# Shaping a minibinder for an AbiEii/AbiGii family nucleotidyl transferase

The target is a nucleotidyl transferase of the AbiEii/AbiGii toxin family from Bacteroidota, possibly a single domain of the protein. Its binding site is mostly helical, with some strands and loops, and mixes hydrophobic patches with charged side chains.

Target sequence: PKFNTVIDLMPFGEIEEKFTVNFNQRNTYLHVLGLTEVLQEQETIKIEEKSVQIPSLPGMVILKLIAWSDRPEDRGNDLYDILRIIEHYFDLNFNEIVEHHFDTFPDDDKLDQFKIAARVLGRKASKFLNVSKAINDRILKTINENVVNVEKSAIAKQWIRDKDWDLKYAVEILEELKKGLAEIK

Starting binder, 66 residues: DVDEDLLSPEDRRKLHPRQDMDAVIAEFAKEDPNYTFETLQEEHARGILQIAIDSYLNDGIPMKIS

Predicted starting complex, target first:
């Protein structure tokens, strides 16, 4: 099965209690950086009979890019999480992508769901860059540093350790994210 | 089924990704007849839930379960 057993090991009530404590302890820091607005936009995912509210997936990408950029040597898992979000995004949001983002589809038969996902994620995350100059400057600097020289992209290098992509393709995924961030959609 | 000859060229192209998705689901349905588009999406949602749980536990990124 695709899903691991972590959920089965922790009761949902215990997760809610930890969420409340952690959020309160970090609220001042997140407000100073302008991340509170990112955290307030939520998505609901449904699994069986339960509803789970999380920050939006584009918001999660922003949060994880910022966290990684603060401590790149310690936070490689943030990059892995972004990769996994990209891998799930197309199929999970298929109807919306086809209905509202069809212009991201190629004109030929070479559909690339990961590039489409990255571009749509960027489009949806761009609002967060418009609300906070600090977030805008940090995200654009991080992405630009990681696309300008393929051979030195720390993000792409981490991604190819976890997924069977070549380095150039991994940078192309990041370029699609950048393209989406620059679009008004 | 929609009559493709009655659609604009743009609308015809929009059917292609849906047909590709249906073919993927049909392959899984050969081994599990109850496999549907909703099954595929639930598997992806469980993957996202795992990321969210890890993010909450390791980094304090909020989540709420009801």
């Amino acid at each position: 099965p695709k899903f691991n057993t972590v959920i089965d090991l922790m009761p949902f009530g215990e997760i809610e209690e930890k969420f409340t404590v952690n959020f309160n302890q970090r609220n001042t820091y997140l407000h100073v950086l302008g991340l509170t607005e990112v955290l307030q936009e939520q998505e609901t995912i449904k699994i069986e009979e339960k509803s789970v509210q999380i920050p939006s997936l584009p918001g999660m990408v922003i949060l994880k890019l910022i966290a990684w950029s603060d401590r790149p040597e310690d936070r490689g898992n943030d990059l892995y999480d972004i990769l996994r979000i990209i891998e799930h995004y197309f199929d999970l949001n298929f109807n919306e992508i086809v209905e509202h983002h069809f212009d991201t589809f190629p004109d030929d038969d070479k559909l690339d769901q990961f590039k489409i996902a990255a571009r749509v994620l960027g489009r949806k995350a761009s609002k967060f860059l418009n609300v906070s100059k600090a977030i805008n400057d940090r995200i654009l600097k991080t992405i630009n540093e990681n696309v300008v020289n393929v051979e030195k992209s720390a993000i792409a290098k981490q991604w190819i350790r976890d997924k069977d992509w070549d380095l150039k393709y991994a940078v192309e995924i990041l370029e699609e994210l950048k393209k989406g961030l620059a679009e008004i959609k | 089924d929609v009559d493709e000859d009655l659609l604009s060229p743009e609308d015809r192209r929009k059917l292609h990704p849906r047909q590709d998705m249906d073919a993927v689901i049909a392959e899984f349905a050969k081994e599990d007849p109850n496999y549907t588009f909703e099954t595929l999406q639930e598997e992806h949602a469980r993957g996202i839930l795992q990321i969210a749980i890890d993010s909450y536990l390791n980094d304090g990124i909020p989540m709420k379960i009801s």

The binder meets the site with two helices and a C-terminal loop. All structures and binding outcomes here are computed, not measured. Each variant makes replacements in the binder and is compared with the running best, initially the starting design.

## R13M/H44Q/R46H/S66Y

Binder Arg13 rests on target Phe102, His44 hydrogen-bonds to target His88 and Asp91, Arg46 pairs with target Glu48, and Ser66 bonds to the target's Ser51 backbone.

This variant is predicted to bind far worse. Tyr66 adds a bond to target Gln53, but Met13 disengages, Gln44 loses the Asp91 bond and His46 loses the salt bridge. Together, these losses probably outweigh the gain.

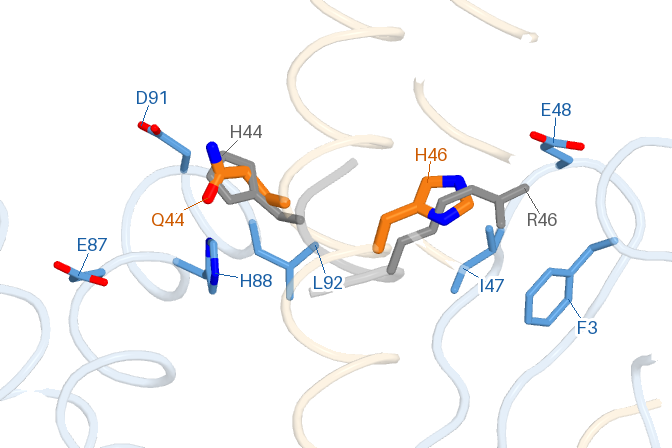
H44Q and R46H near target Glu48, His88 and Asp91, with old side chains gray, new ones orange and target residues blue. In every panel, a dashed line is a polar contact in that particular model; the text counts only contacts that most of the models share.

## D20R/D59Y

Binder Asp20 has no lasting contact. Asp59 forms a salt bridge with target Arg75 but sits near target Asp78, a like charge.

The calculation favors the pair, making it the running best. Arg20 reaches target Leu111 and Gln113, while Tyr59 packs against Arg75 and Asp78 and hydrogen-bonds to the latter. Trading repulsion for a hydrogen bond plausibly helps, though Arg20 may contribute too.

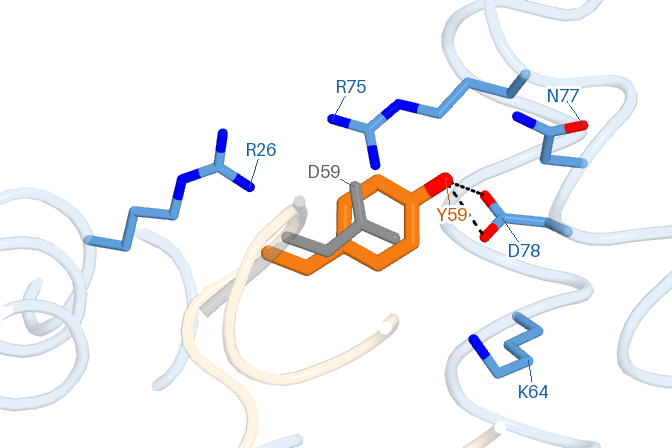
D59Y beside target Arg75 and Asp78.

## A45Y/Q50F/I51N/Y56F

Binder Ala45 and Gln50 only graze the target. Ile51 lies against target Asp81, Arg84 and Ile85, and Tyr56 against target Phe19.

The result is expected to be a much weaker binder. The new aromatic rings all find contacts, but the binder shifts, Asn51 retains only Asp81, and binder Ile48 leaves target Ile45 and Ile85. The added bulk may unseat the second helix.

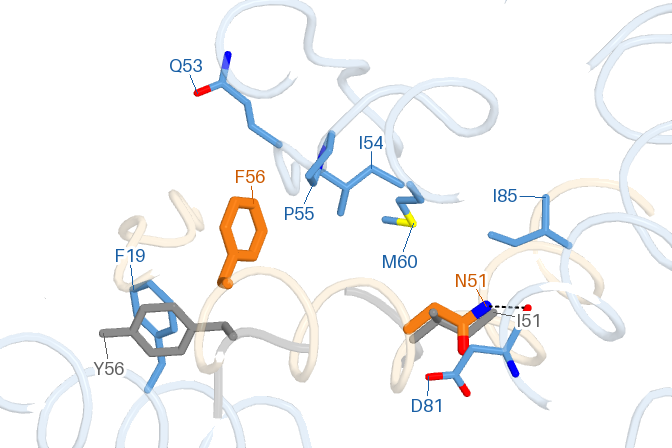
Y56F and I51N near target Phe19, Pro55 and Asp81, with the old binder laid onto the new pose.

## F28A/A52V/M63F

Binder Phe28 makes no persistent target contact, Ala52 touches target Ile54, and Met63 brushes the target strand from Val52 to Ile54.

These replacements are predicted to improve binding and are carried forward. Val52 stays on Ile54, Phe63 lightly touches the strand and target Phe19, and Ala28 makes no contact. A snugger hydrophobic fit is possible, but the contacts do not clearly explain the gain.

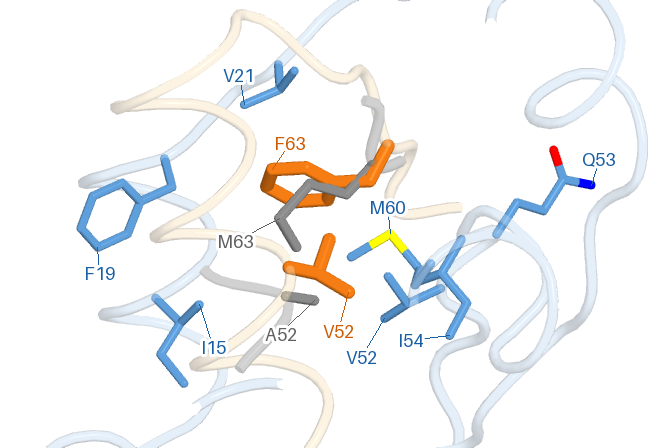
M63F and A52V near target Phe19 and Ile54.

## E10G/F37Y/R46H/Y56V

Binder Glu10 skims target Phe102, Phe37 packs against target Phe94, Arg46 pairs with target Glu48, and Tyr56 now touches target Val21.

The calculation disfavors this set. Tyr37 adds hydrogen bonds to the target backbone, but Gly10 and Val56 make no stable contacts. His46 again gives up the salt bridge, a likely part of the cost.

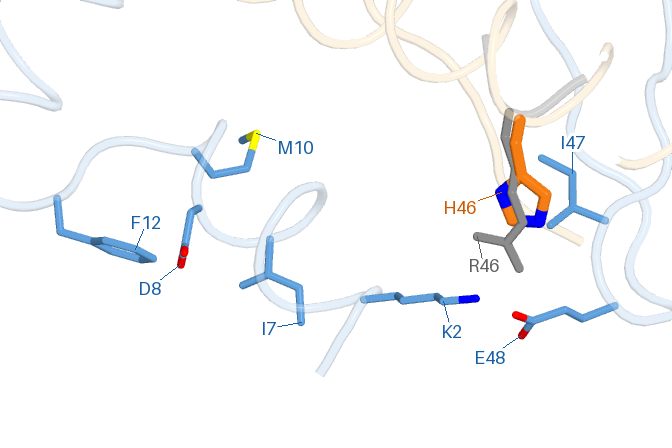
R46H beside target Ile47 and Glu48.

## Q41R/K64G

Binder Gln41 hydrogen-bonds to the backbone of target Asp91 and Leu92. Lys64 pairs backbone to backbone with target Gln53.

Binding is predicted to be worse. Arg41 switches to the backbone of target Lys46, abandoning the original anchor. Gly64 keeps its bond, although glycine's flexibility may make the loop harder to hold in place.

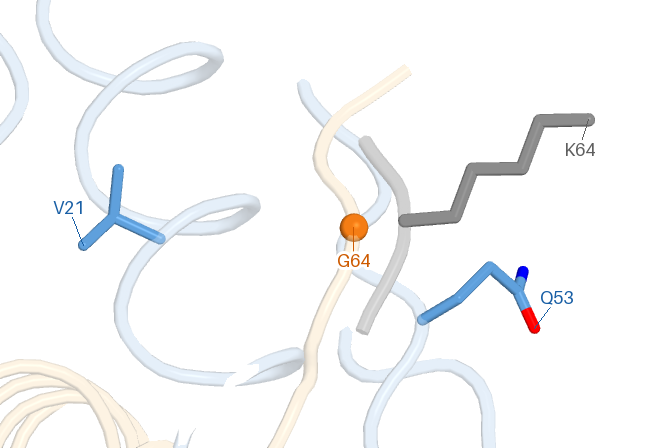
K64G near target Val21 and Gln53.

## H44L/A45F

Binder His44 bonds to target His88 and Asp91, while Ala45 nestles against target Ile45 and Ile47.

A weaker binder is expected from this pair. Phe45 extends to target Leu92 and Leu44 preserves the packing, but leucine's side chain cannot hydrogen-bond. Covering polar target groups without satisfying them may be the penalty.

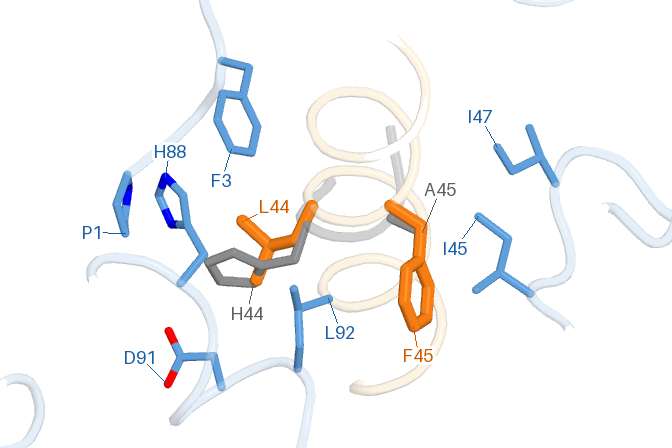
H44L and A45F among target Ile45, Ile47, His88 and Asp91.

## L40I/I53T

Binder Leu40 leans on target Asp91, and Ile53 on target Phe19.

The combination is predicted to impair binding. Ile40 keeps its contact, while Thr53 trades Phe19 for target Ile7. Smaller and more polar, threonine is probably a poorer partner for an aromatic ring.

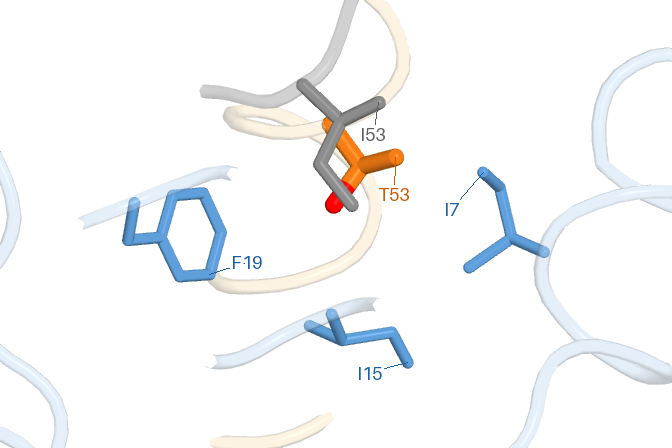
I53T near target Ile7 and Phe19.

## F37T/I53T

Binder Phe37 and Ile53 each pack against a target phenylalanine, Phe94 and Phe19 respectively.

This variant is disfavored by the calculation. Neither threonine holds a contact, suggesting that these sites need more hydrophobic reach, though the two effects cannot be separated.

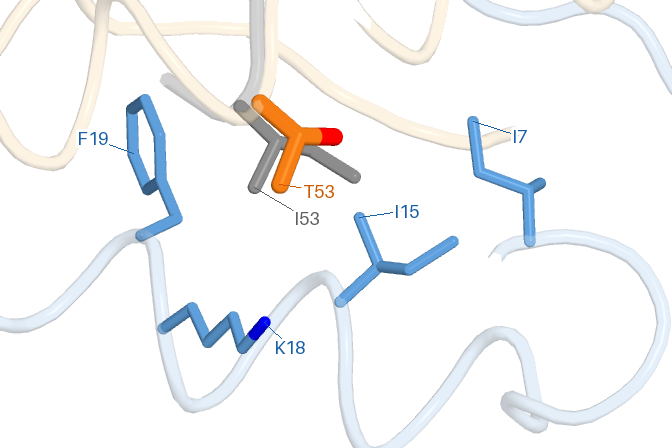
I53T near target Ile15 and Phe19.

## H16Y/H44Y

Binder His16 touches target Asp109, and His44 bonds to target His88 and Asp91.

The double tyrosine variant is predicted to bind worse. Tyr16 gains a bond to the Asp109 backbone and packing with target Leu111, but Tyr44 forms neither of histidine's hydrogen bonds. As with leucine, packing alone seems insufficient at position 44.

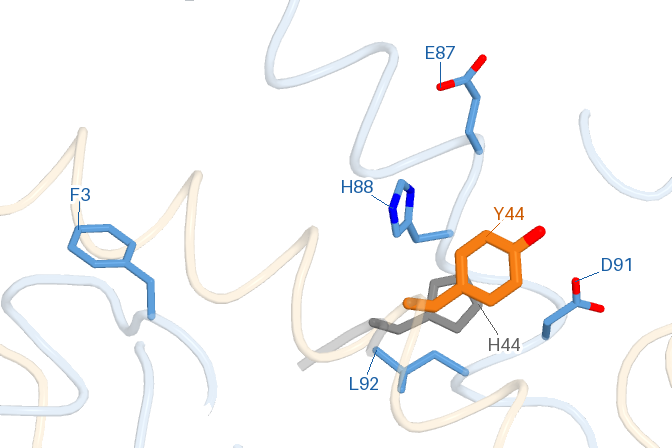
H44Y beside target His88, Asp91 and Leu92.

## H16T/R18M/F63L/K64S

Binder His16 touches target Asp109, and Arg18 bonds to target Asn95 and pairs with target Glu99. Phe63 grazes the target strand where Lys64 bonds to Gln53.

The prediction is for weaker binding. Thr16 loses contact, Met18 keeps only packing with target Phe94, Leu63 merely brushes target Phe19, and Ser64 loses the backbone bond. Any of these could contribute.

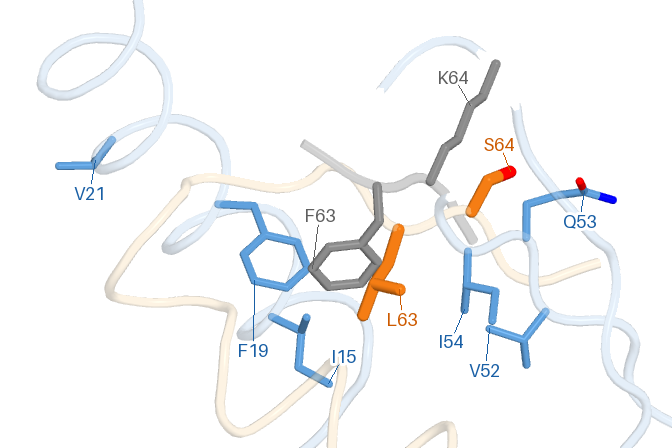
F63L and K64S near target Phe19 and Gln53.

## K14W/Q41Y/I61G

Binder Lys14 pairs with target Glu99, Gln41 bonds to the backbone of target Asp91 and Leu92, and Ile61 packs against target Leu39 and Leu63.

The calculation disfavors the trio. Trp14 packs along the target helix, Tyr41 turns to target Lys46, and Gly61 touches nothing. Both Lys14's salt bridge and binder Arg18's link to Glu99 disappear, which the new ring contacts apparently cannot offset.

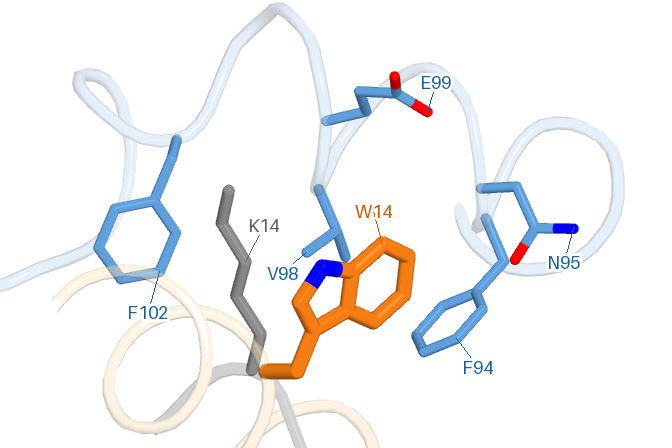
K14W near target Phe94, Val98 and Glu99.

## P17W/F37M/H44K/G47V

Binder Pro17 sits among target Phe94, Val98, Phe102 and Phe105, with binder Phe37 also on Phe94. His44 bonds to target His88 and Asp91, and Gly47 hardly reaches His88.

This variant is expected to be a stronger binder and becomes the running best. Trp17 spans Phe102, Phe105 and the target loop at Pro106, Asp109 and Leu111, while binder His16 and Arg20 now bond to Asp109. Met37 retains Phe94, and Val47 packs against target Arg84 and His88. Lys44 keeps the His88 bond and forms a salt bridge with Asp91. Broader packing and charge pairing probably share the credit.

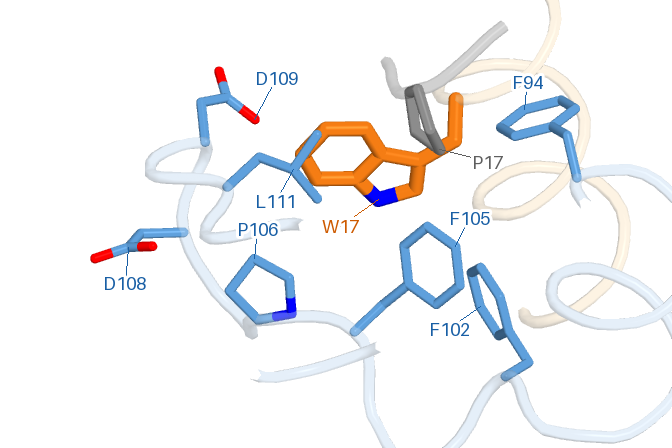
P17W against target Phe102, Phe105, Pro106 and Leu111.

## W17P/V52A/Y59D

These replacements restore starting residues. Binder Trp17 covers the patch around target Phe105, and Val52 touches target Ile54. Tyr59 now packs against target Tyr29, Leu30, Leu63 and Ala67 while bonding to target Arg75 and Asp78.

The reversal is predicted to impair binding. Pro17 misses the target's Pro106 to Leu111 stretch, Ala52 makes only glancing contact, and Asp59 regains its salt bridge but also its unfavorable neighbor, Asp78. This supports the earlier gains without isolating any one.

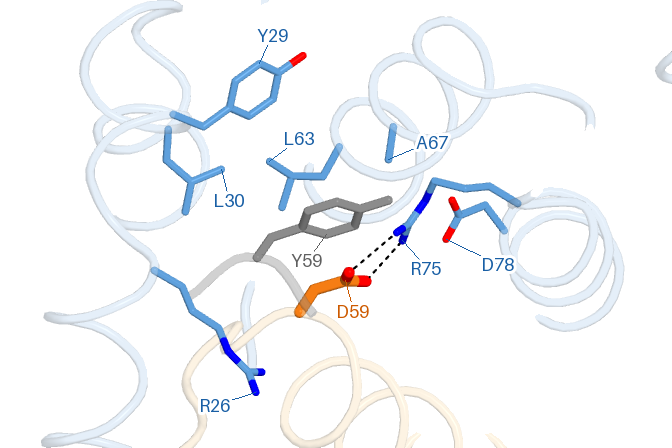
Y59D near target Leu30, Arg75 and Asp78.

## R46K/V52L/Y59F

Binder Arg46 pairs with target Glu48, Val52 meets target Ile54, and Tyr59 bonds to target Arg75 and Asp78.

Though conservative, the set is predicted to bind worse. Leu52 keeps its contact, but Lys46 loses the salt bridge despite its charge. Phe59 makes no hydrogen bonds and packs less widely. Arginine's reach and tyrosine's hydroxyl may both matter.

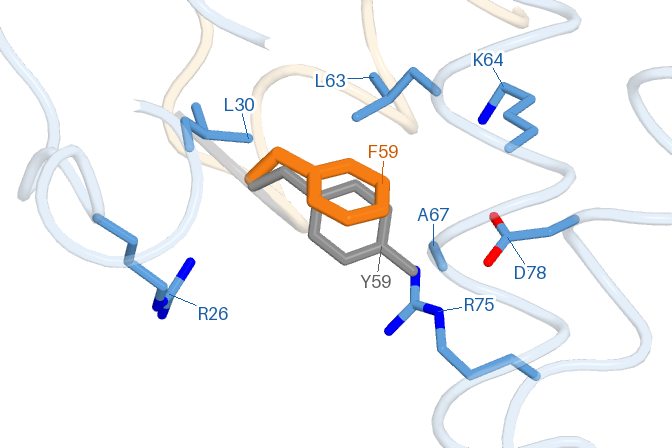
Y59F near target Ala67, Arg75 and Asp78.

## R13E/M21I

Binder Arg13 lies on target Phe102 and bonds to the target's Pro106 backbone. Met21 packs against target Phe94.

The calculation strongly disfavors this pair. Both positions keep their packing, but the Pro106 bond goes, as do hydrogen bonds from binder His16 and Arg20 to target Asp109. Glu13 plausibly suits this aspartate-rich loop poorly, although Ile21 may share the cost.

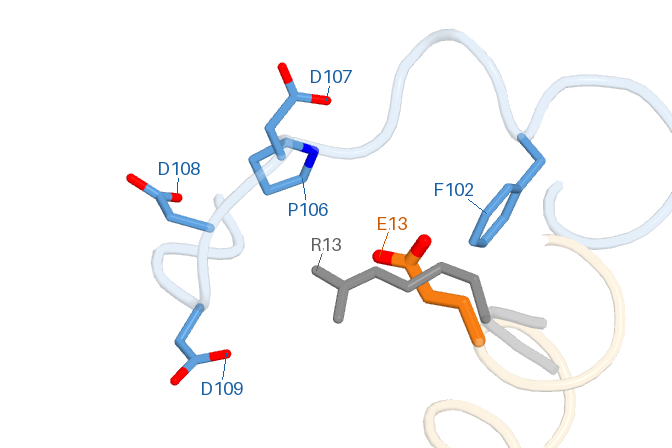
R13E near target Phe102, Pro106 and Asp107 to Asp109.

## L40D/E42M/Y56L/Y59V

Binder Leu40 rests on target Asp91, Glu42 bonds to the target's Glu48 backbone, Tyr56 skims target Phe19, and Tyr59 fills the site beside target Arg75.

Far weaker binding is predicted. Met42 and Leu56 find some packing, but Asp40 and Val59 lose contact and the binder shifts. Vacating the tyrosine site and placing a negative charge near Asp91 are both likely liabilities.

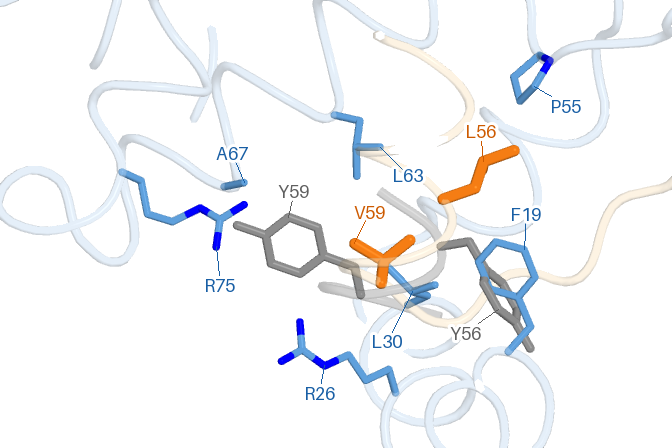
Y59V and Y56L near target Pro55, Ala67 and Arg75.

## What this target wants

The best design overall combines D20R/D59Y, F28A/A52V/M63F and P17W/F37M/H44K/G47V. It is predicted to bind far better than the starting design, with a confidently modelled interface.

Final sequence: DVDEDLLSPEDRRKLHWRQRMDAVIAEAAKEDPNYTMETLQEEKARVILQIVIDSYLNYGIPFKIS

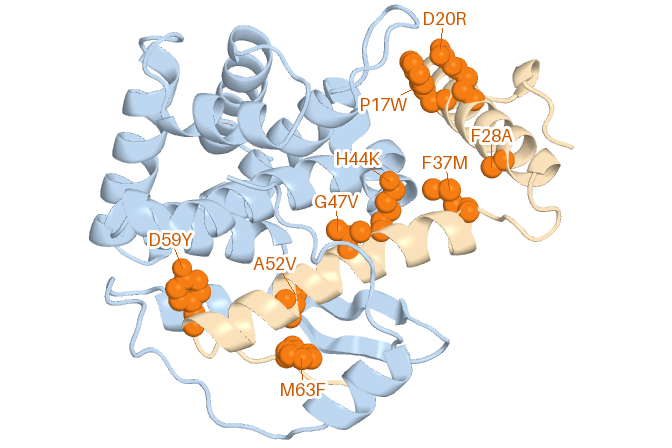
The final complex, with the target pale blue, the binder pale orange and side chains that differ from the start as orange spheres.

Every variant changes several residues, so preferences at single positions remain inferences. On the binder's first helix, the predictions favor a large aromatic, Trp17, against target Phe102 and Phe105. Around it they favor basic residues: Arg13 and Arg20 toward the acidic loop, and Lys14 and Arg18 toward target Glu99.

On the second helix, they favor hydrophobic side chains at binder positions 37, 48, 49, 51 and 53, with compact ones such as Ala45, Val47 and Val52 between them. Polar anchors complete the fit: Gln41 for the target backbone, Lys44 for target His88 and Asp91, Arg46 for target Glu48, and Tyr59 for target Arg75 and Asp78. The binder's tail contributes packing through Ile61, Phe63 and Ile65, and backbone pairing through Lys64 and Ser66.

The predictions argue against placing acids beside the target's aspartates, shrinking hydrophobic contacts to threonine or glycine, crowding position 45 with an aromatic ring, and trading polar anchors for packing alone.